The binder in this story covers a two-part surface on Rpo11, a subunit of DNA-directed RNA polymerase from a Thermoprotei archaeon. One part is the exposed edge of a strand near the target's N terminus. The other is a largely hydrophobic helical face, bordered by acidic and polar side chains. Every structure and binding effect described here is computed rather than measured, however believable it looks.

The target sequence: MVFEEVEVKVLERTPRTLELEIKGEGHTLCNLLVDFLNRHPDVEYASYTIEHPLIGVPRLFIKTKTQDPLKILFETLDELEEILSKLQEKAEEELAETA

The starting binder: MSLKKKFLKNLKKFKSSASIEKSVDKGKLSVKFKFSKDAFEEFEKFLKEIFDDDDDDDIAEILLAIAMFYAVIMAIKNLN

Here is the predicted structure of the unmutated complex.
């Protein structure tokens, strides 16, 4: 039995900053997440950095003006999840029509 | 079985293979989303088989990216 994993580790958290280390697969859409974070009015800035694809570990950083960055991250993930769910639903509808 | 039913079956199999492991190392919270490599590879193979047209390869890759981002979402949401 072989398992794969995604690991998220909190490197730093203050009332207005959050830094996460994200190991494993799933990085394709992380730039979209950063784009959505930077649209949030309370986000001062957010970044997603992958220094080296073979040896570097990607890091997500968020700095906020007033709110808890983890709360804003959850809000942004909910927004993305809704959008991605609609895309998945449309793909499923295409599959039903071809059967 | 319809293609939609096959898609949902494979997606459910991938999701049901997964587990969440939380740990604390030197005061830092870590969350792992673990999933079966076999279940994921079966899902990947299924998508590439049904979207095996030149124009449809992008759809399969997008759906795979969404599935892997789901793992990232689940890991992050369990930081709380």
């Amino acid at each position: 039995m072989v398992f794969e994993e995604v690991e998220v580790k909190v490197l730093e958290r203050t009332p207005r900053t959050l830094e996460l280390e994200i190991k494993g697969e799933g990085h394709t859409l992380c730039n979209l997440l950063v784009d959505f974070l930077n649209r949030h009015p309370d986000v001062e800035y957010a970044s997603y950095t992958i220094e080296h694809p073979l040896i570097g570990v990607p890091r997500l950083f968020i700095k906020t003006k007033t709110q808890d960055p983890l709360k804003i991250l959850f809000e942004t993930l909910d927004e993305l999840e809704e959008i991605l769910s609609k895309l998945q639903e449309k793909a499923e509808e295409e599959l039903a029509e071809t059967a | 079985m319809s293609l939609k039913k096959k898609f949902l079956k494979n997606l459910k199999k991938f999701k049901s293979s997964a587990s969440i492991e939380k740990s604390v190392d030197k005061g830092k919270l870590s969350v792992k989303f673990k999933f079966s490599k076999d279940a994921f590879e079966e899902f990947e193979k299924f998508l590439k088989e049904i979207f095996d047209d030149d124009d449809d390869d992008d759809i399969a890759e997008i759906l795979l990216a969404i599935a892997m981002f789901y793992a990232v979402i689940m890991a992050i949401k369990n930081l709380n």

This 80-residue minibinder lays its second strand along the target's edge strand and its third helix against the helical face. Each round makes one substitution in the parent sequence, meaning the best design up to that point.

What does I to L at position 73, in the third helix, do? Predicted affinity falls sharply. I73 rests against the target's E81, and leucine keeps that contact while adding the target's L77. One helical turn away, however, the binder's F69 loses touch with the target's C30 and L33. Moving the side-chain branch may unsettle this neighboring hydrophobic cluster.

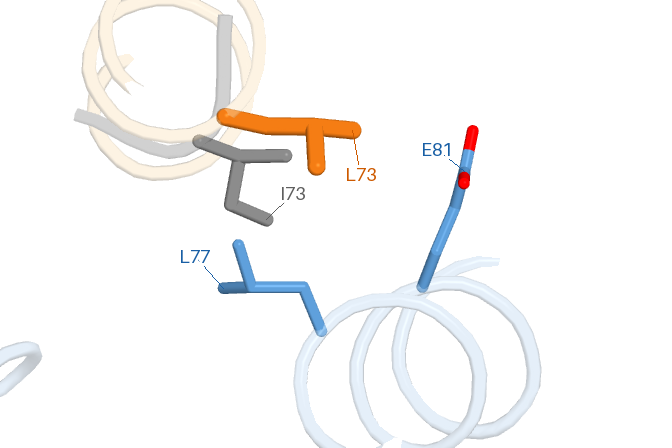
I to L at position 73 beside target L77 and E81, with the old side chain gray, the new one orange and target residues blue. In every panel, a dashed line is a polar contact in that particular model; the discussion ignores those that don't recur across predictions.

How about the reverse swap in the same helix, L to I at position 63? The variant is expected to be a weaker binder. L63 lies against the target's Q88 and A91, whereas isoleucine only grazes A91. Branching closer to the backbone probably leaves it short of the surface that leucine reaches.

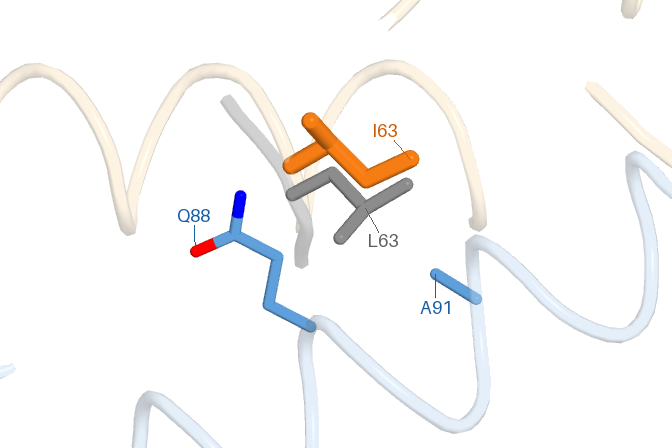
L to I at position 63, with target Q88 and A91.

What follows from A to L at position 75, near the end of that helix? It is predicted to impair binding severely. A75 sets its methyl group against V8 on the target's edge strand, and with leucine the complex can no longer be modelled reliably. There seems to be little spare room where helix meets strand.

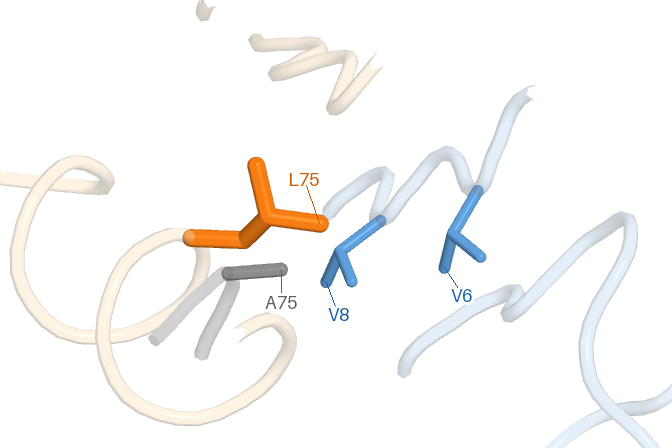
A to L at position 75, with target V6 and V8.

And S to L at position 36, at the end of the second strand? This design is far inferior by the score. Serine only brushes the target's V2 and F3, while leucine settles against M1 and F3. Elsewhere the binder's V72 gains contacts, but its K28, F35 and A65 part from the target's K9, E5 and T28, respectively. The local gain may come at the cost of the wider fit.

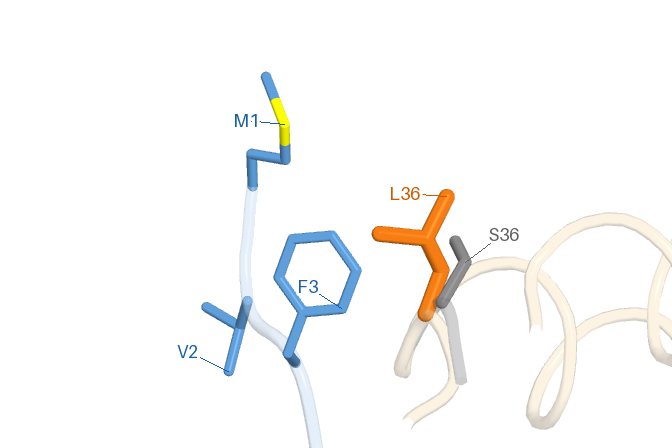
S to L at position 36, with target M1, V2 and F3.

What happens with F to D at position 33, midway along that strand? The variant is predicted to bind much more weakly. F33 forms a backbone hydrogen bond with the target's V6, but the aspartate version has no dependable placement on the target. Aspartate has the same backbone groups, so the likelier problem is trading a large, strand-friendly hydrophobic residue for a charged one that suits strands poorly.

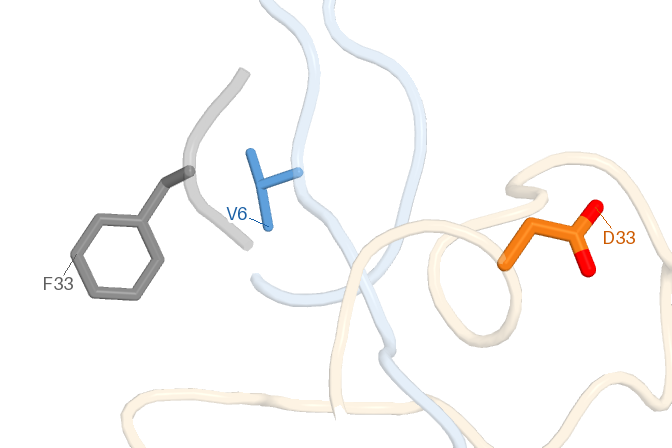
F to D at position 33, laid onto the earlier design's pose, with target V6.

Where does a charge reversal, K to E at position 77, lead? Predicted affinity falls steeply. From the end of the third helix, K77 forms salt bridges with the target's D78 and E81. Glutamate would face these acids with a negative charge of its own, and the prediction settles on no trustworthy arrangement.

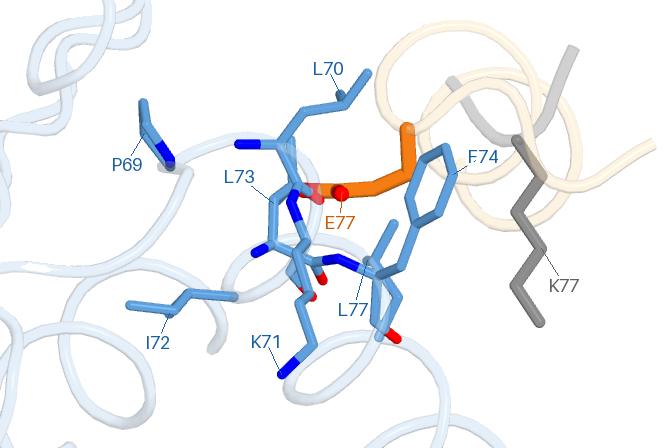
K to E at position 77, laid onto the earlier design's pose, with target residues including L70, L73, F74 and L77.

What of L to F at position 79, in the binder's short tail? The result is expected to be a much weaker binder. L79 nestles among the target's V8, V10 and L20, but phenylalanine finds no lasting contact. The whole binder shifts, and its first helix loses contacts with the target's E92 and L95. The ring may be the wrong shape for this hydrophobic patch.

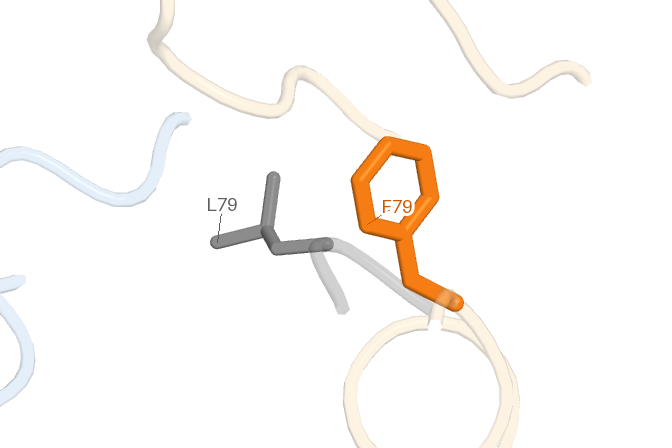
L to F at position 79, with the old binder laid onto the new pose and no target residue near enough to draw.

How does L to Q at position 79 compare with the parent sequence? It too is predicted to impair binding heavily, leaving the binder's placement uncertain. Glutamine is close to leucine in size, but would bring a polar amide to the target's V8, V10 and L20. Together, the two substitutions suggest that this patch selects for both shape and hydrophobicity.

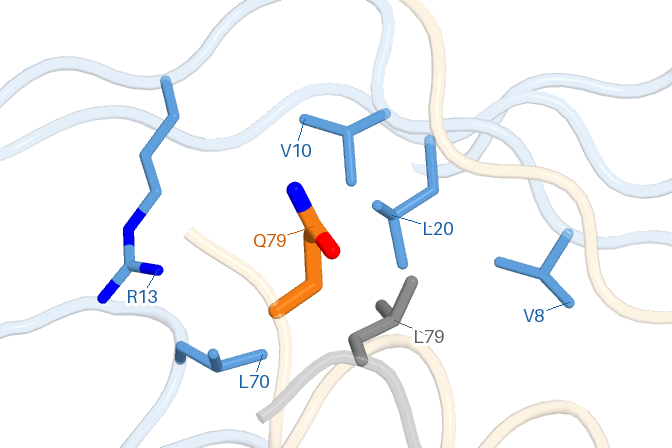
L to Q at position 79, laid onto the earlier design's pose, with target residues including V8, V10 and L20.

Back on the second strand, what does V to A at position 31 do? The design is inferior by the score. The backbone hydrogen bond to the target's V8 survives, but the binder's A65 and M68 lose the target's T28 and E25, and its K4 loses E92. Valine favors strands and may also help brace the binder's helices, which could explain such distant effects.

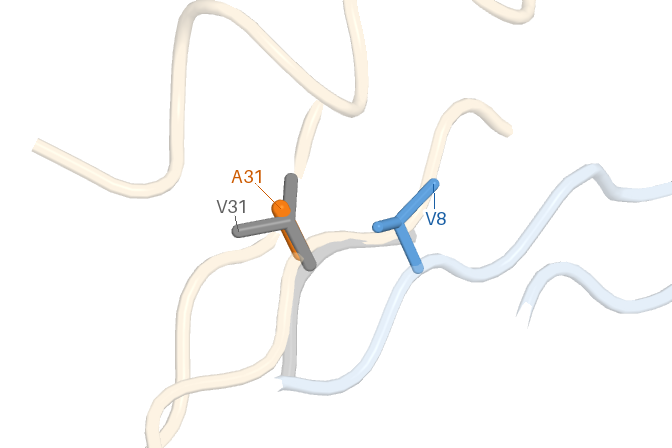
V to A at position 31, with target V8.

What about its neighbor, with K to D at position 32? Predicted affinity falls a long way. K32 lies across the target's E5 and E7 and forms a salt bridge with E5, while the aspartate variant cannot be placed with any certainty. Removing that bridge and setting an acid beside two glutamates probably discourages the strands from pairing.

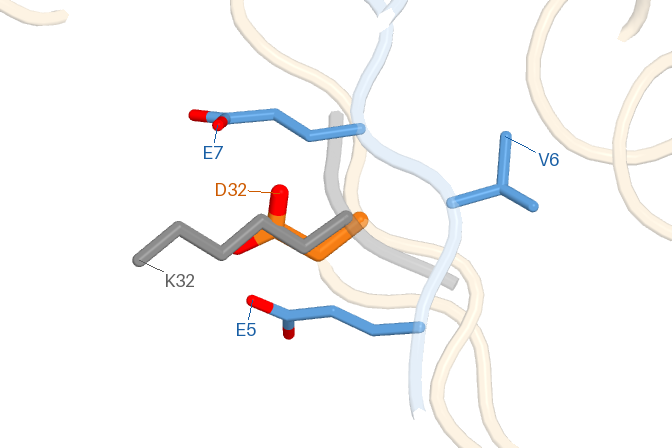
K to D at position 32, with target E5, V6 and E7.

What comes of V to K at position 31? The variant is predicted to bind far more weakly, with no reliable model of the complex to preserve the backbone bond to the target's V8. Side chains alternate sides along a strand, so this one should point away from the acids that the binder's K32 meets. Alongside the alanine result, this suggests that the position needs valine's compact hydrophobic bulk.

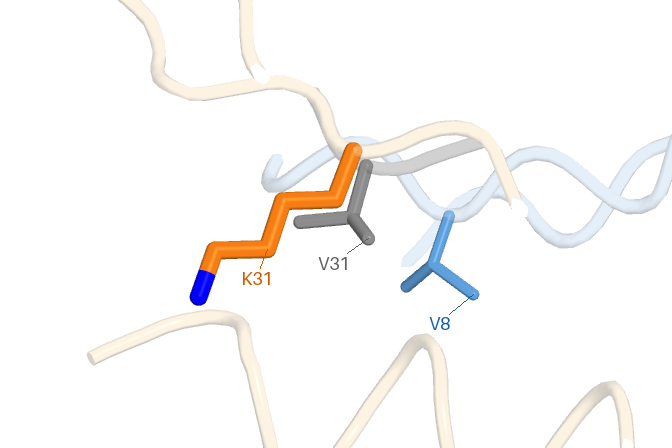
V to K at position 31, with target V8.

How does I to W at position 73 fare? It is expected to give a weaker binder. Tryptophan exchanges isoleucine's contact with the target's E81 for one with L77, and the binder's F69 again loses the target's C30 and L33. Both replacements thus disturb the same cluster, though the contacts do not explain why the larger one costs less than leucine.

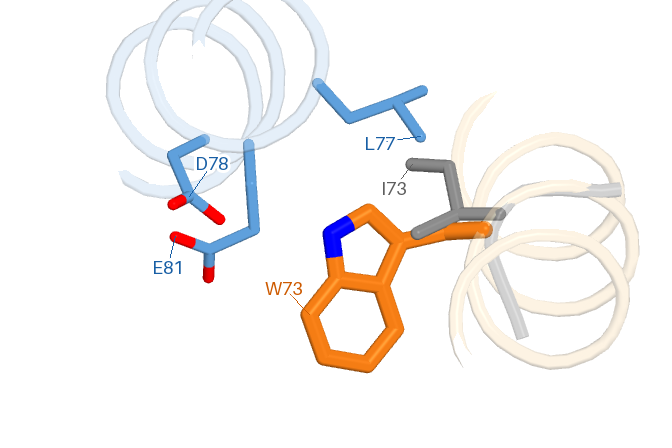
I to W at position 73, with target L77, D78 and E81.

What is the effect of a neutral side chain, K to A at position 77? The design is greatly inferior by the score, and its position on the target is unresolved. Alanine cannot bridge to the target's D78 and E81, but neither does it repel them. The lysine therefore appears to contribute something of its own, and repulsion need not be the whole story behind the glutamate result.

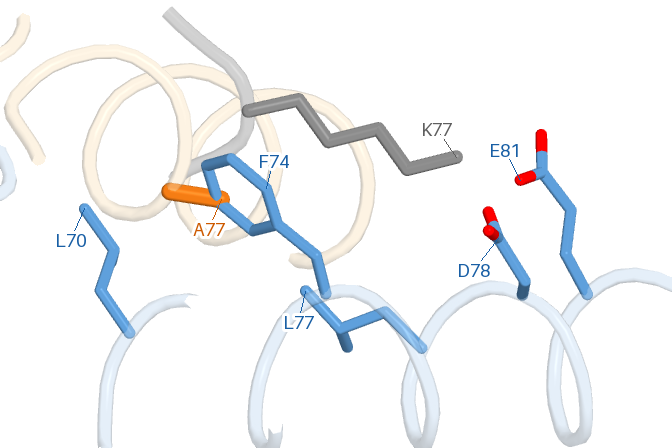
K to A at position 77, laid onto the earlier design's pose, with target residues including F74, D78 and E81.

Moving to the first helix, what does K to F at position 4 bring? Predicted affinity falls. Phenylalanine keeps lysine's contact with the target's E92 and adds A96, while the binder's F7 loses the target's Q88. A positive side chain may simply be a better neighbor for E92, although the original lysine shows no salt bridge there.

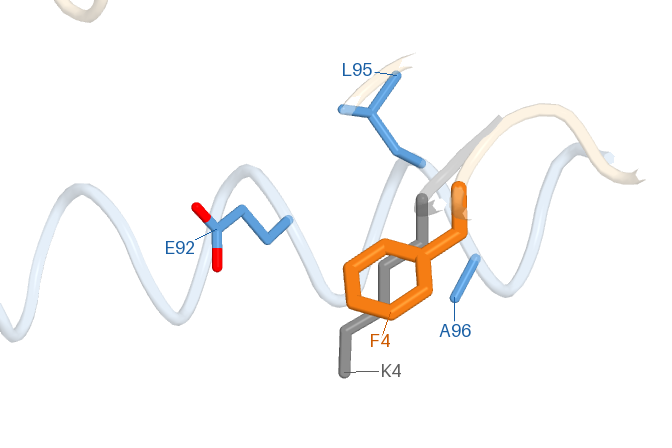
K to F at position 4, with target E92, L95 and A96.

What happens with Y to R at position 70, in the third helix? The variant is predicted to bind more tightly and becomes the parent sequence. Tyrosine has no consistent partner on the target. Arginine lies along the target's E81, forms a salt bridge with it, and hydrogen bonds to S85 and Q88. Its long reach and several hydrogen-bond donors seem well matched to this polar border. The binder's I73 and K77 give up their contacts with E81, though K77 keeps its bridge to D78. A salt bridge also forms between the binder's D25 and the target's K9, but it appears in several lower-ranked variants too, so it is unlikely to explain the gain alone.

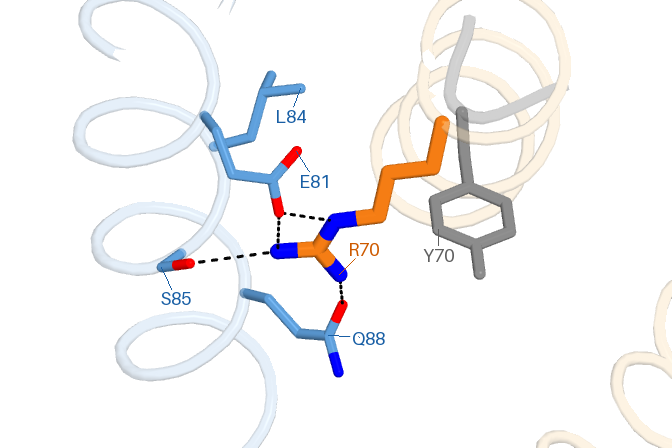
Y to R at position 70, with target E81, L84, S85 and Q88.

With R70 in place, what does F to H at position 35 do? It is predicted to impair binding greatly. F35, on the second strand, makes a backbone hydrogen bond to the target's E4 and rests against E4 and E5. With histidine, no convincing bound arrangement emerges. The smaller, more polar ring may give too little support to this end of the strand pairing.

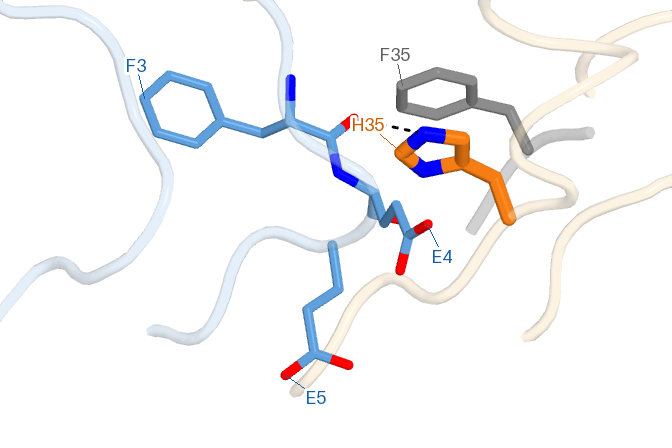
F to H at position 35, with target F3, E4 and E5.

And A to F at position 75? The design is expected to be a far weaker binder. As with leucine, alanine's close fit against the target's V8 gives way to a complex that cannot be modelled dependably. Two larger hydrophobic residues with the same result point to a lack of space.

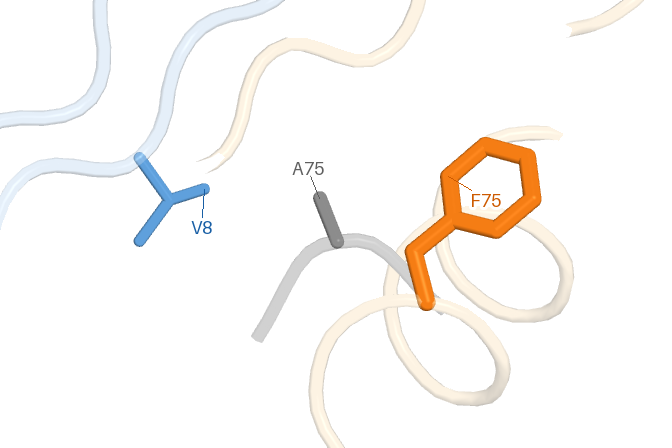
A to F at position 75, with target V8.

What about L to F at position 11, in the first helix? Predicted affinity falls sharply. The binder's L11 only skims the target's Q88, and phenylalanine holds no persistent contact with the target. So small a change at the interface does not explain the drop, which might instead reflect crowding within the binder.

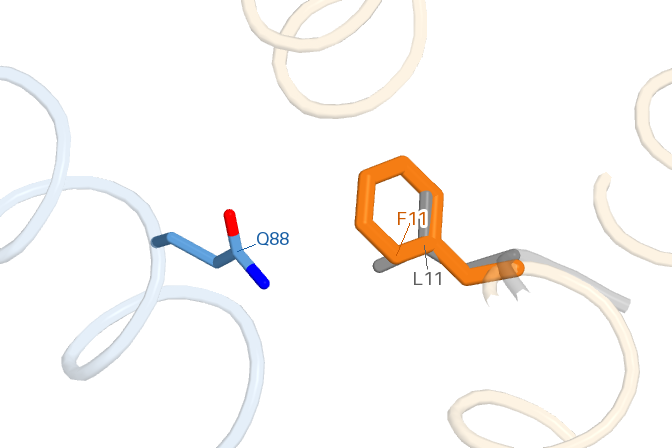
L to F at position 11, with target Q88.

One turn back along that helix, what follows from F to Y at position 7? It is predicted to improve binding, and the substitution is kept. Tyrosine retains phenylalanine's contacts with the target's E92 and L95 and adds hydrogen bonds to Q88 and E92. The binder's I62 also comes to touch the target's L87. The added hydroxyl seems to suit a spot where hydrophobic surface meets polar side chains.

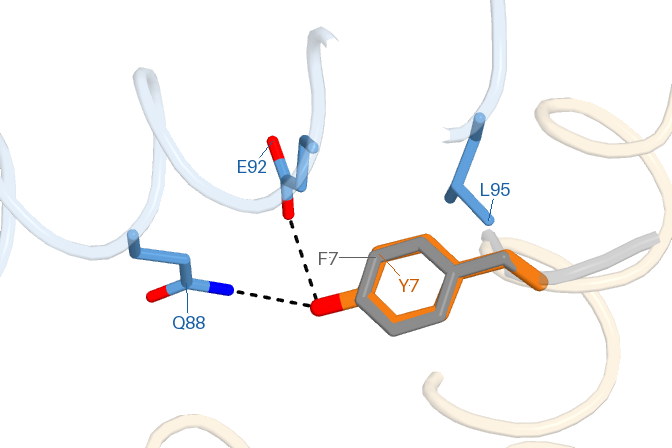
F to Y at position 7, with target Q88, E92 and L95.

The best design overall carries two substitutions, Y to R at position 70 and F to Y at position 7. It is superior to the starting binder by the score, and its interface is predicted with confidence.

The final binder: MSLKKKYLKNLKKFKSSASIEKSVDKGKLSVKFKFSKDAFEEFEKFLKEIFDDDDDDDIAEILLAIAMFRAVIMAIKNLN

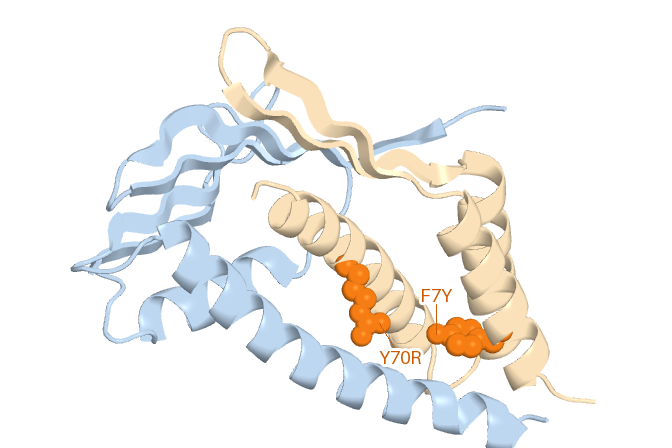
The final complex, with the target pale blue, the binder pale orange and the side chains that differ from the start as orange spheres.

So what does this target want from a binder? The predictions favor a strand that pairs with its edge, with backbone hydrogen bonds from binder positions 29, 31, 33, 35 and 37 to target V10, V8, V6, E4 and V2. That strand does best with hydrophobic V31, F33 and F35, and with a positive K32 facing the target's E5 and E7.

On the hydrophobic surface, the predictions favor an exact fit: leucine at binder positions 63 and 79, isoleucine at 73 and a small alanine at 75, with F69 seated against the target's L29, C30 and L33. Along the polar border they favor the binder's R70 and K77 opposite the target's E81 and D78, and Y7 hydrogen bonding to the target's Q88 and E92.

They disfavor acids facing the target's acidic patches, polar replacements for the hydrophobic residues at 33, 35 and 79, and extra hydrophobic bulk at 4, 11, 36, 73, 75 or 79. Both predicted gains come from giving polar target side chains new partners while largely preserving the hydrophobic fit.